# Fitting a minibinder to D-aminoacyl-tRNA deacylase

The target, a bacterial D-aminoacyl-tRNA deacylase: MKSLIQRVTQAQVQVDDSTVGAINRGLLAFVGVERGDDSASVVRMAQRLLTYRVFSDTEGRMNRSLTDVGGDLLLVSQFTLAADTRKGTRPSFSSAADPEEAAVIFGELIACCRESGLRTETGRFGAEMVVSLINDGPVTFLLEC

The starting minibinder, 80 residues long: GRRQLRLRQPPVVIVTASNLPDEMAEALQEIERVASNGQPLRTTVRLRPDGDATLDVVNAAGETARVDFEYRSEAEVAAR

The two are predicted to dock like this:
């Protein structure tokens, strides 16, 4: 499972010009579900999203996690993050889970993140989505599990 | 830009990340320039179900950049 995280002051997802998820200060995470991802992958990714130290402390060093700052989490599915680019001159999407499998695993990730008690929002799986954000920093990382 | 920007790396919603692979840096150079010239940075990502995407950014000075990611057409041809 791969997740591209961005630190934001706000973010939202629109589907058909309607807001389906919105957050204030926190993380926007694009998530690619891979073949072979399971409940253990979900738990590991949720833990990394919640505890990865990307927020500034009082001295300006990134020593705080999303949980430490009580920030919001916006999860957006993006299967192209599961692309394999290690070989050849084009991406392979054979590592991406099938849409039905990906929807189940992604749903488990959302539920797992919500157990933290932090505001956890999402887009709409399989829809055309317009994601709008204001970067905080910017700070961006690719997380893998 | 050329809607035909064919990246060898996965599409990345990134603004000024120093840990990008080098081949991604060329594709996002205009985005990185705009992001470096002013904050706050406002970003819009349109995600299609087929995996194609657009990334648009605008900085505080009103400078803009756009990148189009096209993966669906090649993957569909290869799958057929």
């Amino acid at each position: 499972m791969k997740s591209l995280i961005q630190r934001v002051t706000q973010a939202q997802v629109q589907v058909d010009d309607s807001t389906v998820g919105a957050i204030n200060r926190g993380l926007l995470a694009f998530v690619g579900v891979e073949r072979g991802d399971d409940s253990a992958s979900v738990v590991r990714m949720a833990q990394r999203l919640l505890t990865y130290r990307v927020f500034s402390d009082t001295e300006g060093r990134m020593n705080r996690s999303l949980t430490d700052v009580g920030g919001d989490l916006l999860l957006v599915s993006q299967f192209t993050l599961a692309a394999d680019t290690r070989k050849g001159t084009r991406p392979s999407f054979s590592s991406a889970a099938d849409p039905e499998e990906a929807a189940v695993i992604f749903g488990e990730l959302i539920a797992c993140c919500r157990e933290s008690g932090l505001r956890t929002e999402t887009g709409r799986f399989g829809a055309e989505m317009v994601v709008s954000l204001i970067n905080d920093g910017p700070v961006t990382f690719l997380l893998e599990c | 830009g050329r809607r035909q920007l064919r990246l060898r790396q996965p599409p990345v919603v990134i603004v000024t990340a120093s840990n990008l692979p080098d081949e991604m840096a060329e594709a996002l150079q205009e985005i990185e320039r705009v992001a470096s010239n002013g904050q706050p940075l406002r970003t819009t990502v349109r995600l299609r179900p087929d995996g194609d995407a657009t990334l648009d950014v605008v900085n505080a000075a009103g400078e803009t950049a756009r990148v189009d990611f096209e993966y669906r057409s090649e993957a569909e041809v290869a799958a057929r």

In the starting model, the binder's second strand paired with the target strand running from M129 to N135. Its first strand lay across target L4, Q6 and T140, and the turn after its second strand approached target F79.

None of these binders was made or tested; all structures and outcomes are predictions. Each candidate was built on, and compared with, the best design so far, called the template.

## The second strand and its turn

The first candidate changed G to N at position 51, where glycine grazed target F79 and T80. Introducing asparagine was predicted to lower binding sharply. No reliable pose emerged, but this spot may need glycine's small size or backbone flexibility.

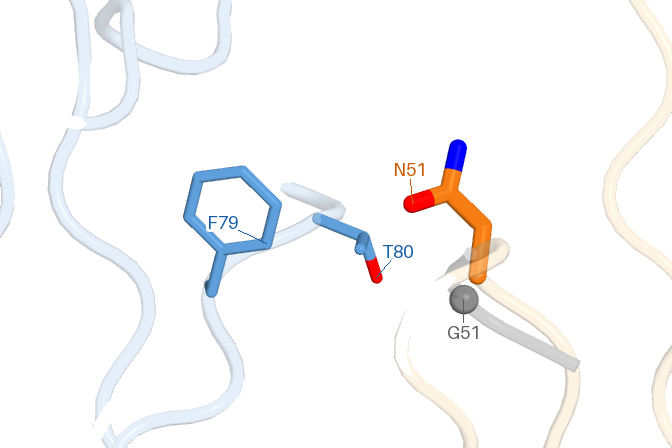
G to N at position 51 near target F79 and T80, with the old residue gray, the new one orange and the target's residues blue. Dashes in these pictures mark polar contacts in a single prediction; the text follows the consensus of the predictions, so the two can differ.

Next door, D to I at position 50 replaced an aspartate that brushed target F79. The modelled binder was far looser than the template. It found no dependable placement, perhaps because branched isoleucine suits turns less well than aspartate.

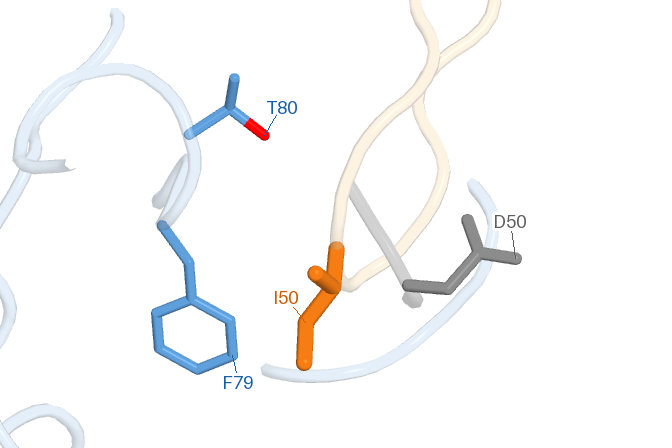
D to I at position 50, with target F79 and T80.

Another candidate paired R to W at position 42 with L to V at position 47. The arginine had skimmed target L133 and I134, while the leucine rested against F30 and Q78 and bonded to the backbone of M129. Binding was predicted to stay about the same. In a shifted pose, tryptophan leaned on target I134, and valine packed against M129, keeping the backbone bond. Preserved strand pairing may explain the tolerance.

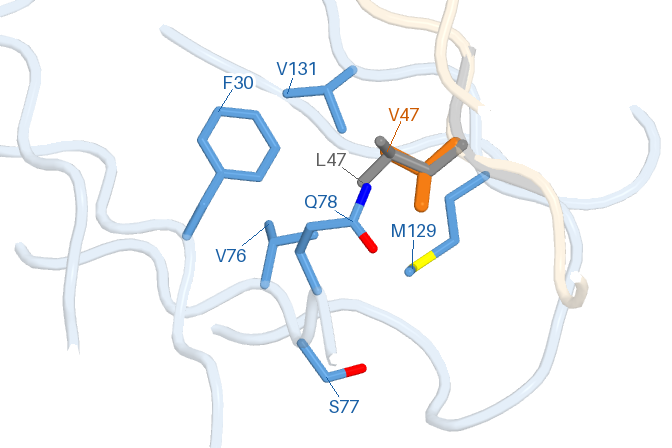
L to V at position 47, with target F30, Q78 and M129.

D to Y at position 50 again replaced the aspartate bordering target F79. This variant showed poorer predicted binding. Tyrosine did reach target F79 and P99, but the pose moved, and the added packing may not have made up for a less favorable turn.

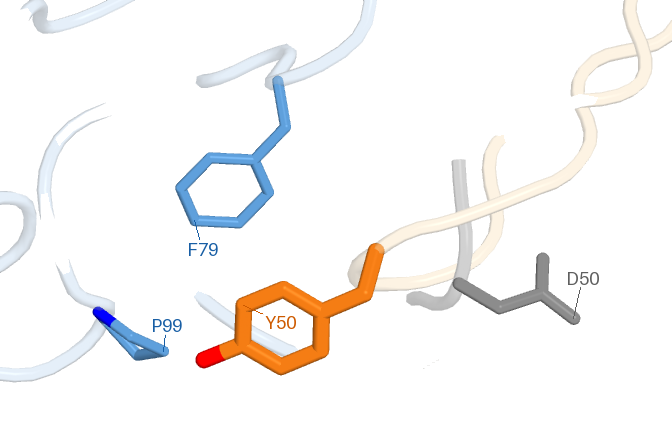
D to Y at position 50, with target F79 and P99.

L to T at position 41 altered a residue that lay against target N135 and paired with its backbone. The mutation yielded a binder computed to be about equivalent to the template. Threonine lost the packing as the pose adjusted but kept the backbone bond, probably the more important interaction.

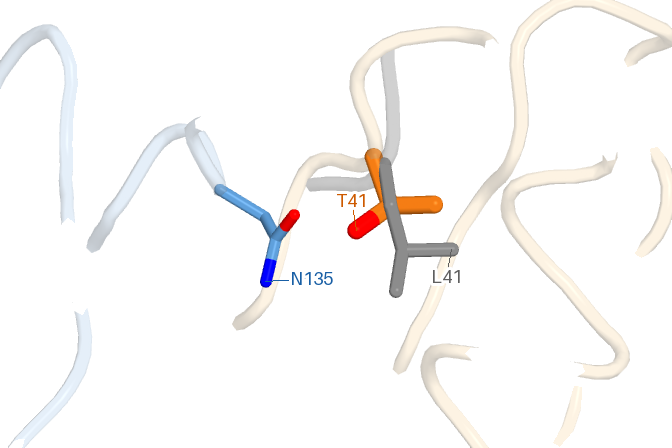
L to T at position 41, with target N135.

L to Y at position 47 enlarged the side chain resting on target F30 and Q78. Introducing tyrosine was predicted to reduce binding greatly. No trustworthy pose remained, suggesting that the ring and its hydroxyl did not fit this space.

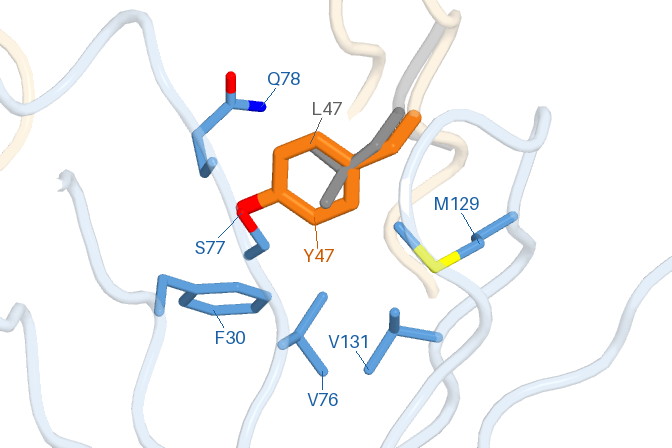
L to Y at position 47, with target F30, V76, Q78 and V131.

G to F at position 51 came with E to D at position 74. The glycine had lightly touched target F79 and T80; the glutamate, in the second helix, had no lasting partner. The prediction was a much looser binder, with no settled pose. Losing glycine is a plausible cause, given the asparagine result, though the helix mutation may have contributed.

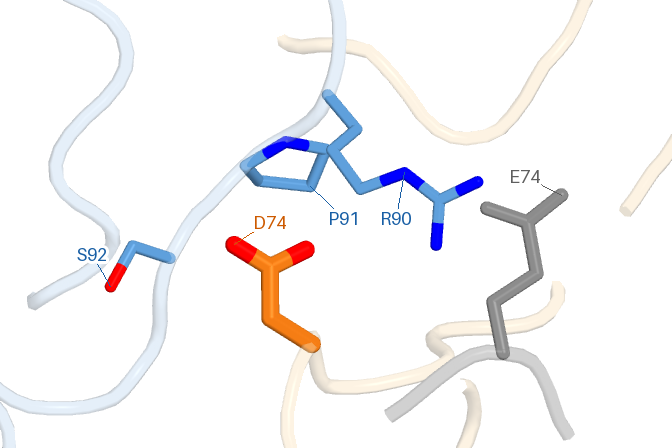
E to D at position 74, overlaid on the template's pose beside target R90, P91 and S92.

P to W at position 40 changed the loop entering the second strand, where proline just reached target I134. In the computational screen, this weakened binding. Tryptophan packed against I134 in a shifted pose, so proline's rigidity may have been worth more than the extra contact.

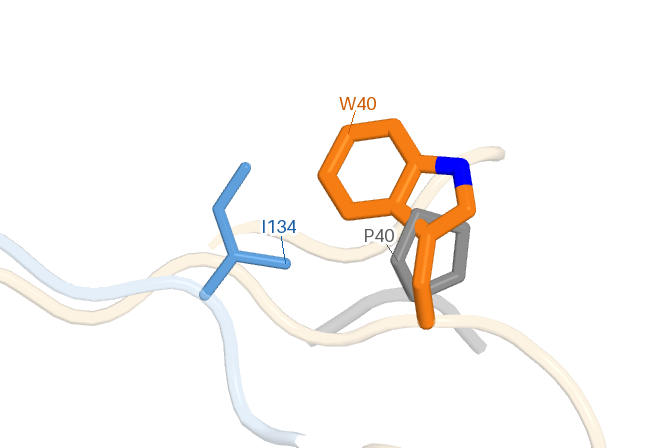
P to W at position 40, with target I134.

T to D at position 43 was combined with P to V at position 49. The threonine had paired with and packed against target L133 and hydrogen-bonded to N135; the proline lay on target G126, A127 and E128. The variant showed far poorer predicted binding and could not be placed reliably. Burying a charge or loosening the turn could each be responsible.

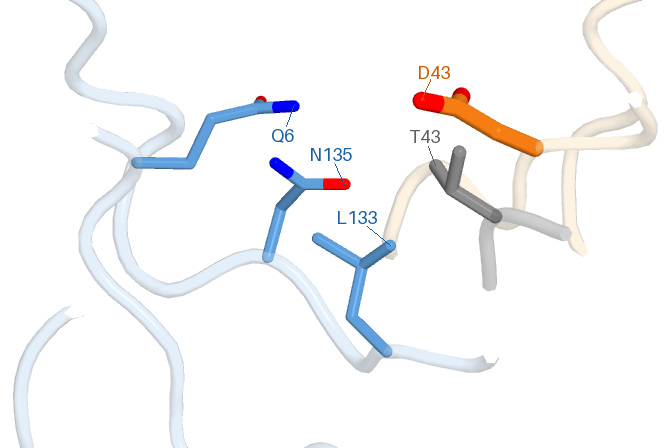
T to D at position 43, overlaid on the template's pose beside target Q6, L133 and N135.

## Across the binder's strands

I to L at position 14 reshaped a first-strand side chain touching target L4 and T140. It yielded a binder predicted to roughly match the template. Leucine retained only the T140 contact as the pose moved, suggesting that the exact shape mattered little here.

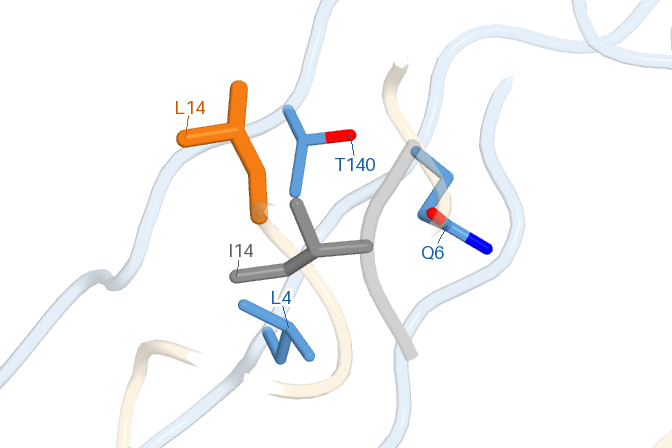
I to L at position 14, with target L4, Q6 and T140.

In the fourth strand, Y to E at position 71 removed a ring lying against target P91 and F93. Introducing glutamate was predicted to lower binding. It still met F93 but lost P91, and a charged group was probably a poor match for these nonpolar neighbors.

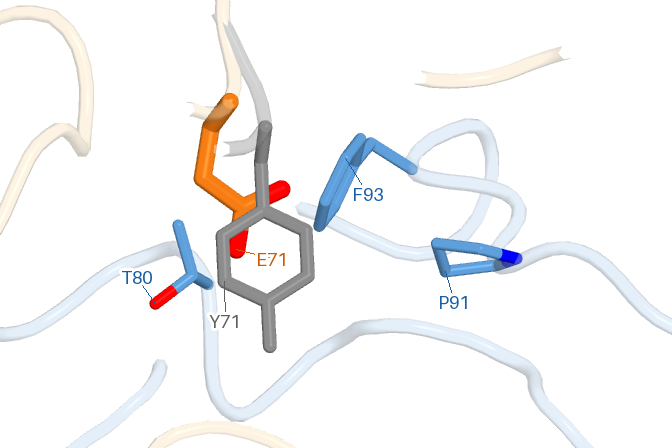
Y to E at position 71, with target T80, P91 and F93.

L to V at position 47 then appeared alone, shortening the side chain beside target F30 and Q78. The modelled binder was about on par with the template. Valine again traded those contacts for packing on target M129 and kept the backbone bond, so a smaller aliphatic residue apparently sufficed.

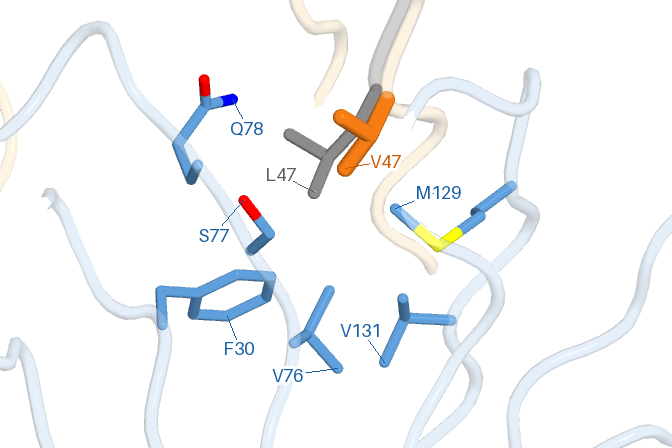
L to V at position 47 alone, with target F30, Q78 and M129.

D to S at position 52 changed a third-strand residue with no persistent target contact. The screen predicted stronger binding. Serine had no steady partner either, but the pose shifted, bringing binder L20 against target T85 and binder P21 against target K2 and L81. The effect may have been indirect; contacts at the mutated position do not explain it. This candidate replaced the starting design as the template.

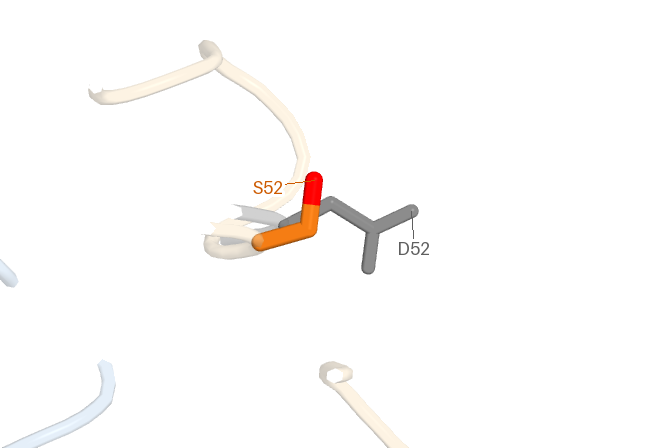
D to S at position 52, with no target residue near enough to draw.

## The first helix

L to Y at position 28 was paired with D to Q at position 50. The helix leucine had rested on target L4 and T140, while the aspartate grazed F79. The variant showed poorer computed binding. Tyrosine found no stable contact, glutamine only brushed F79, and the newly gained contacts of binder L20 and P21 disappeared. The larger ring may have displaced the helix, but losing aspartate 50 had been costly before, so neither mutation can be singled out.

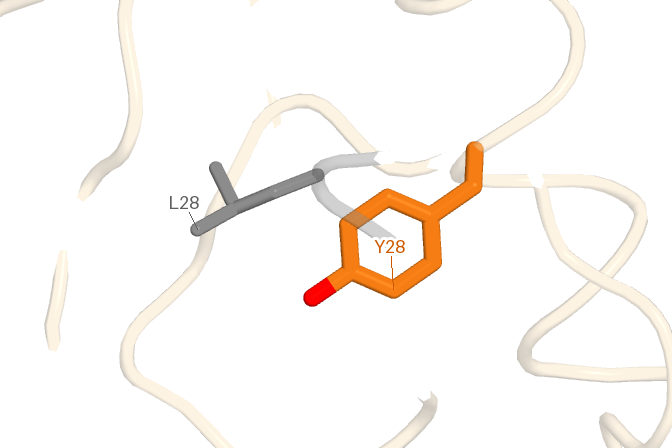
L to Y at position 28, with the template overlaid on the new pose and no target residue near enough to draw.

N to E at position 19 came with P to L at position 21. The asparagine had skimmed target T80 and F93, and the proline touched K2, L81 and L142. Together they yielded a far tighter predicted binder. Glutamate had no steady contact, while leucine nestled among target K2, F30, V31 and Q78. In the shifted pose, the backbones of binder A17 and S18 hydrogen-bonded to target Q78 and K2, respectively. Leucine plausibly improved both helix geometry and hydrophobic packing, but neither mutation was tried alone. Both joined the template.

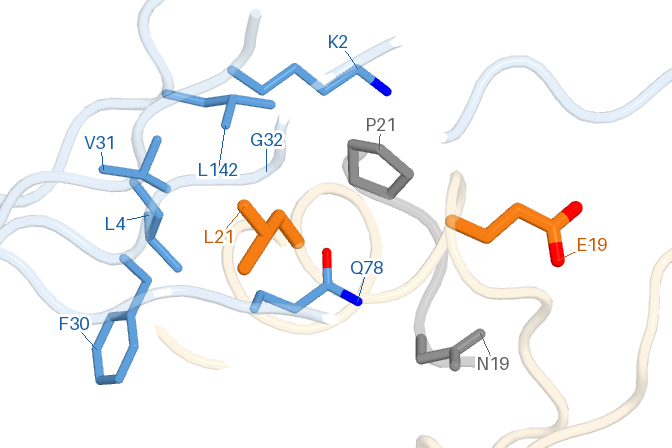
P to L at position 21 and N to E at position 19, with target K2, F30, V31 and Q78.

## Along the paired strand

T to R at position 44 lengthened a side chain that lightly touched target V130, V131 and S132. Introducing arginine was predicted to leave binding essentially intact. It settled against V130, but its charge found no partner, perhaps explaining the lack of gain.

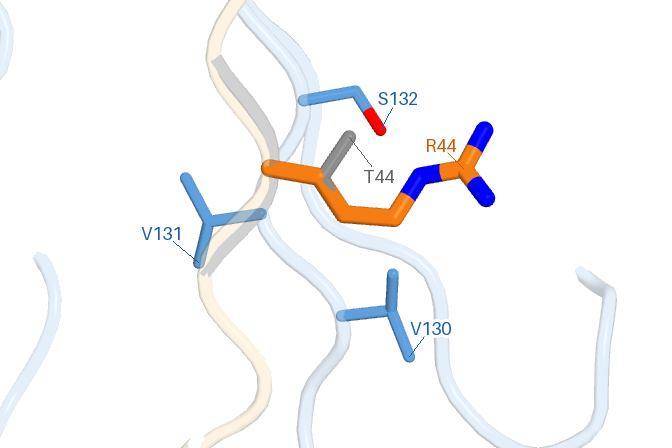
T to R at position 44, with target V130, V131 and S132.

Q to E at position 39 added a charge to a loop skirting target G137 and P138. The modelled binder came out about level with the template. Glutamate made no lasting contact, consistent with a peripheral position.

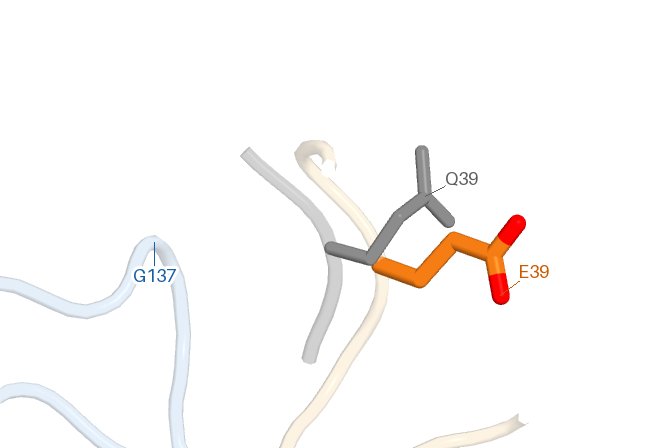
Q to E at position 39, with target G137.

R to K at position 46 swapped a residue that lay against target E128 and V130 and formed a salt bridge with E128. The screen predicted little change in binding. Lysine preserved those interactions, suggesting that either long, positive side chain served.

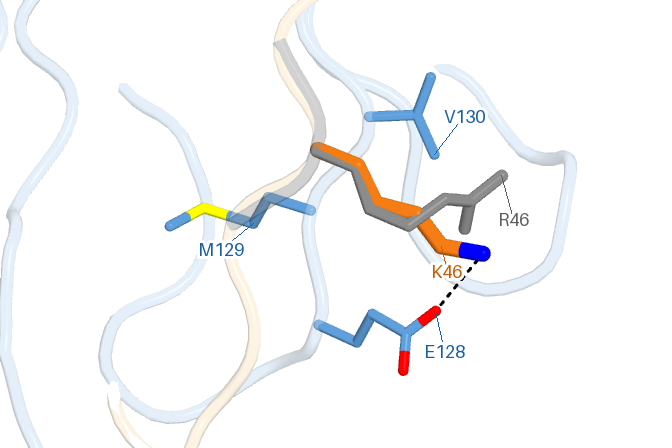
R to K at position 46, with target E128, M129 and V130.

## The whole interface

The best design carried D to S at position 52, N to E at position 19 and P to L at position 21, and was predicted to bind far better than the start.

Its sequence: GRRQLRLRQPPVVIVTASELLDEMAEALQEIERVASNGQPLRTTVRLRPDGSATLDVVNAAGETARVDFEYRSEAEVAAR

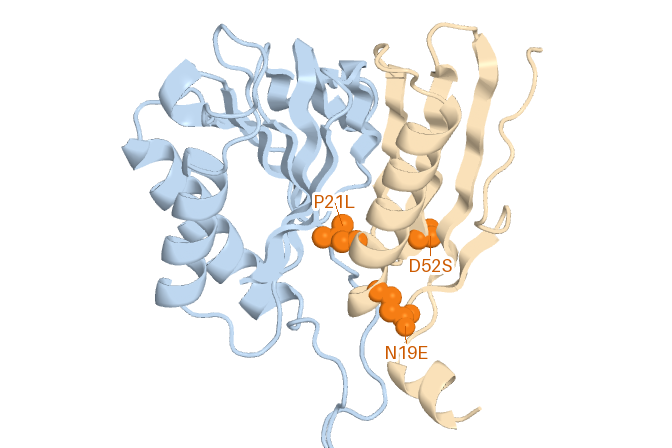
The final complex, with the target pale blue, the binder pale orange and side chains that differ from the start as orange spheres.

The predictions favored a binder whose positions 41, 43, 45 and 47 paired backbone to backbone with target N135, L133, V131 and M129. Along that strand, they supported hydrogen-bonding threonine at 43, arginine or lysine at 46 facing target E128, and leucine or valine at 47. They also favored a helix presenting nonpolar side chains: L21, accompanied by E19, toward target F30 and V31, M24 toward target L4, and L28 toward target T140.

Elsewhere in the binder, the models preferred proline at 40, aspartate at 50, glycine at 51, serine at 52 and tyrosine at 71. They argued against tyrosine at 47, glutamate at 71, and bulky replacements in the turns flanking the paired strand, even where these added contact with the target.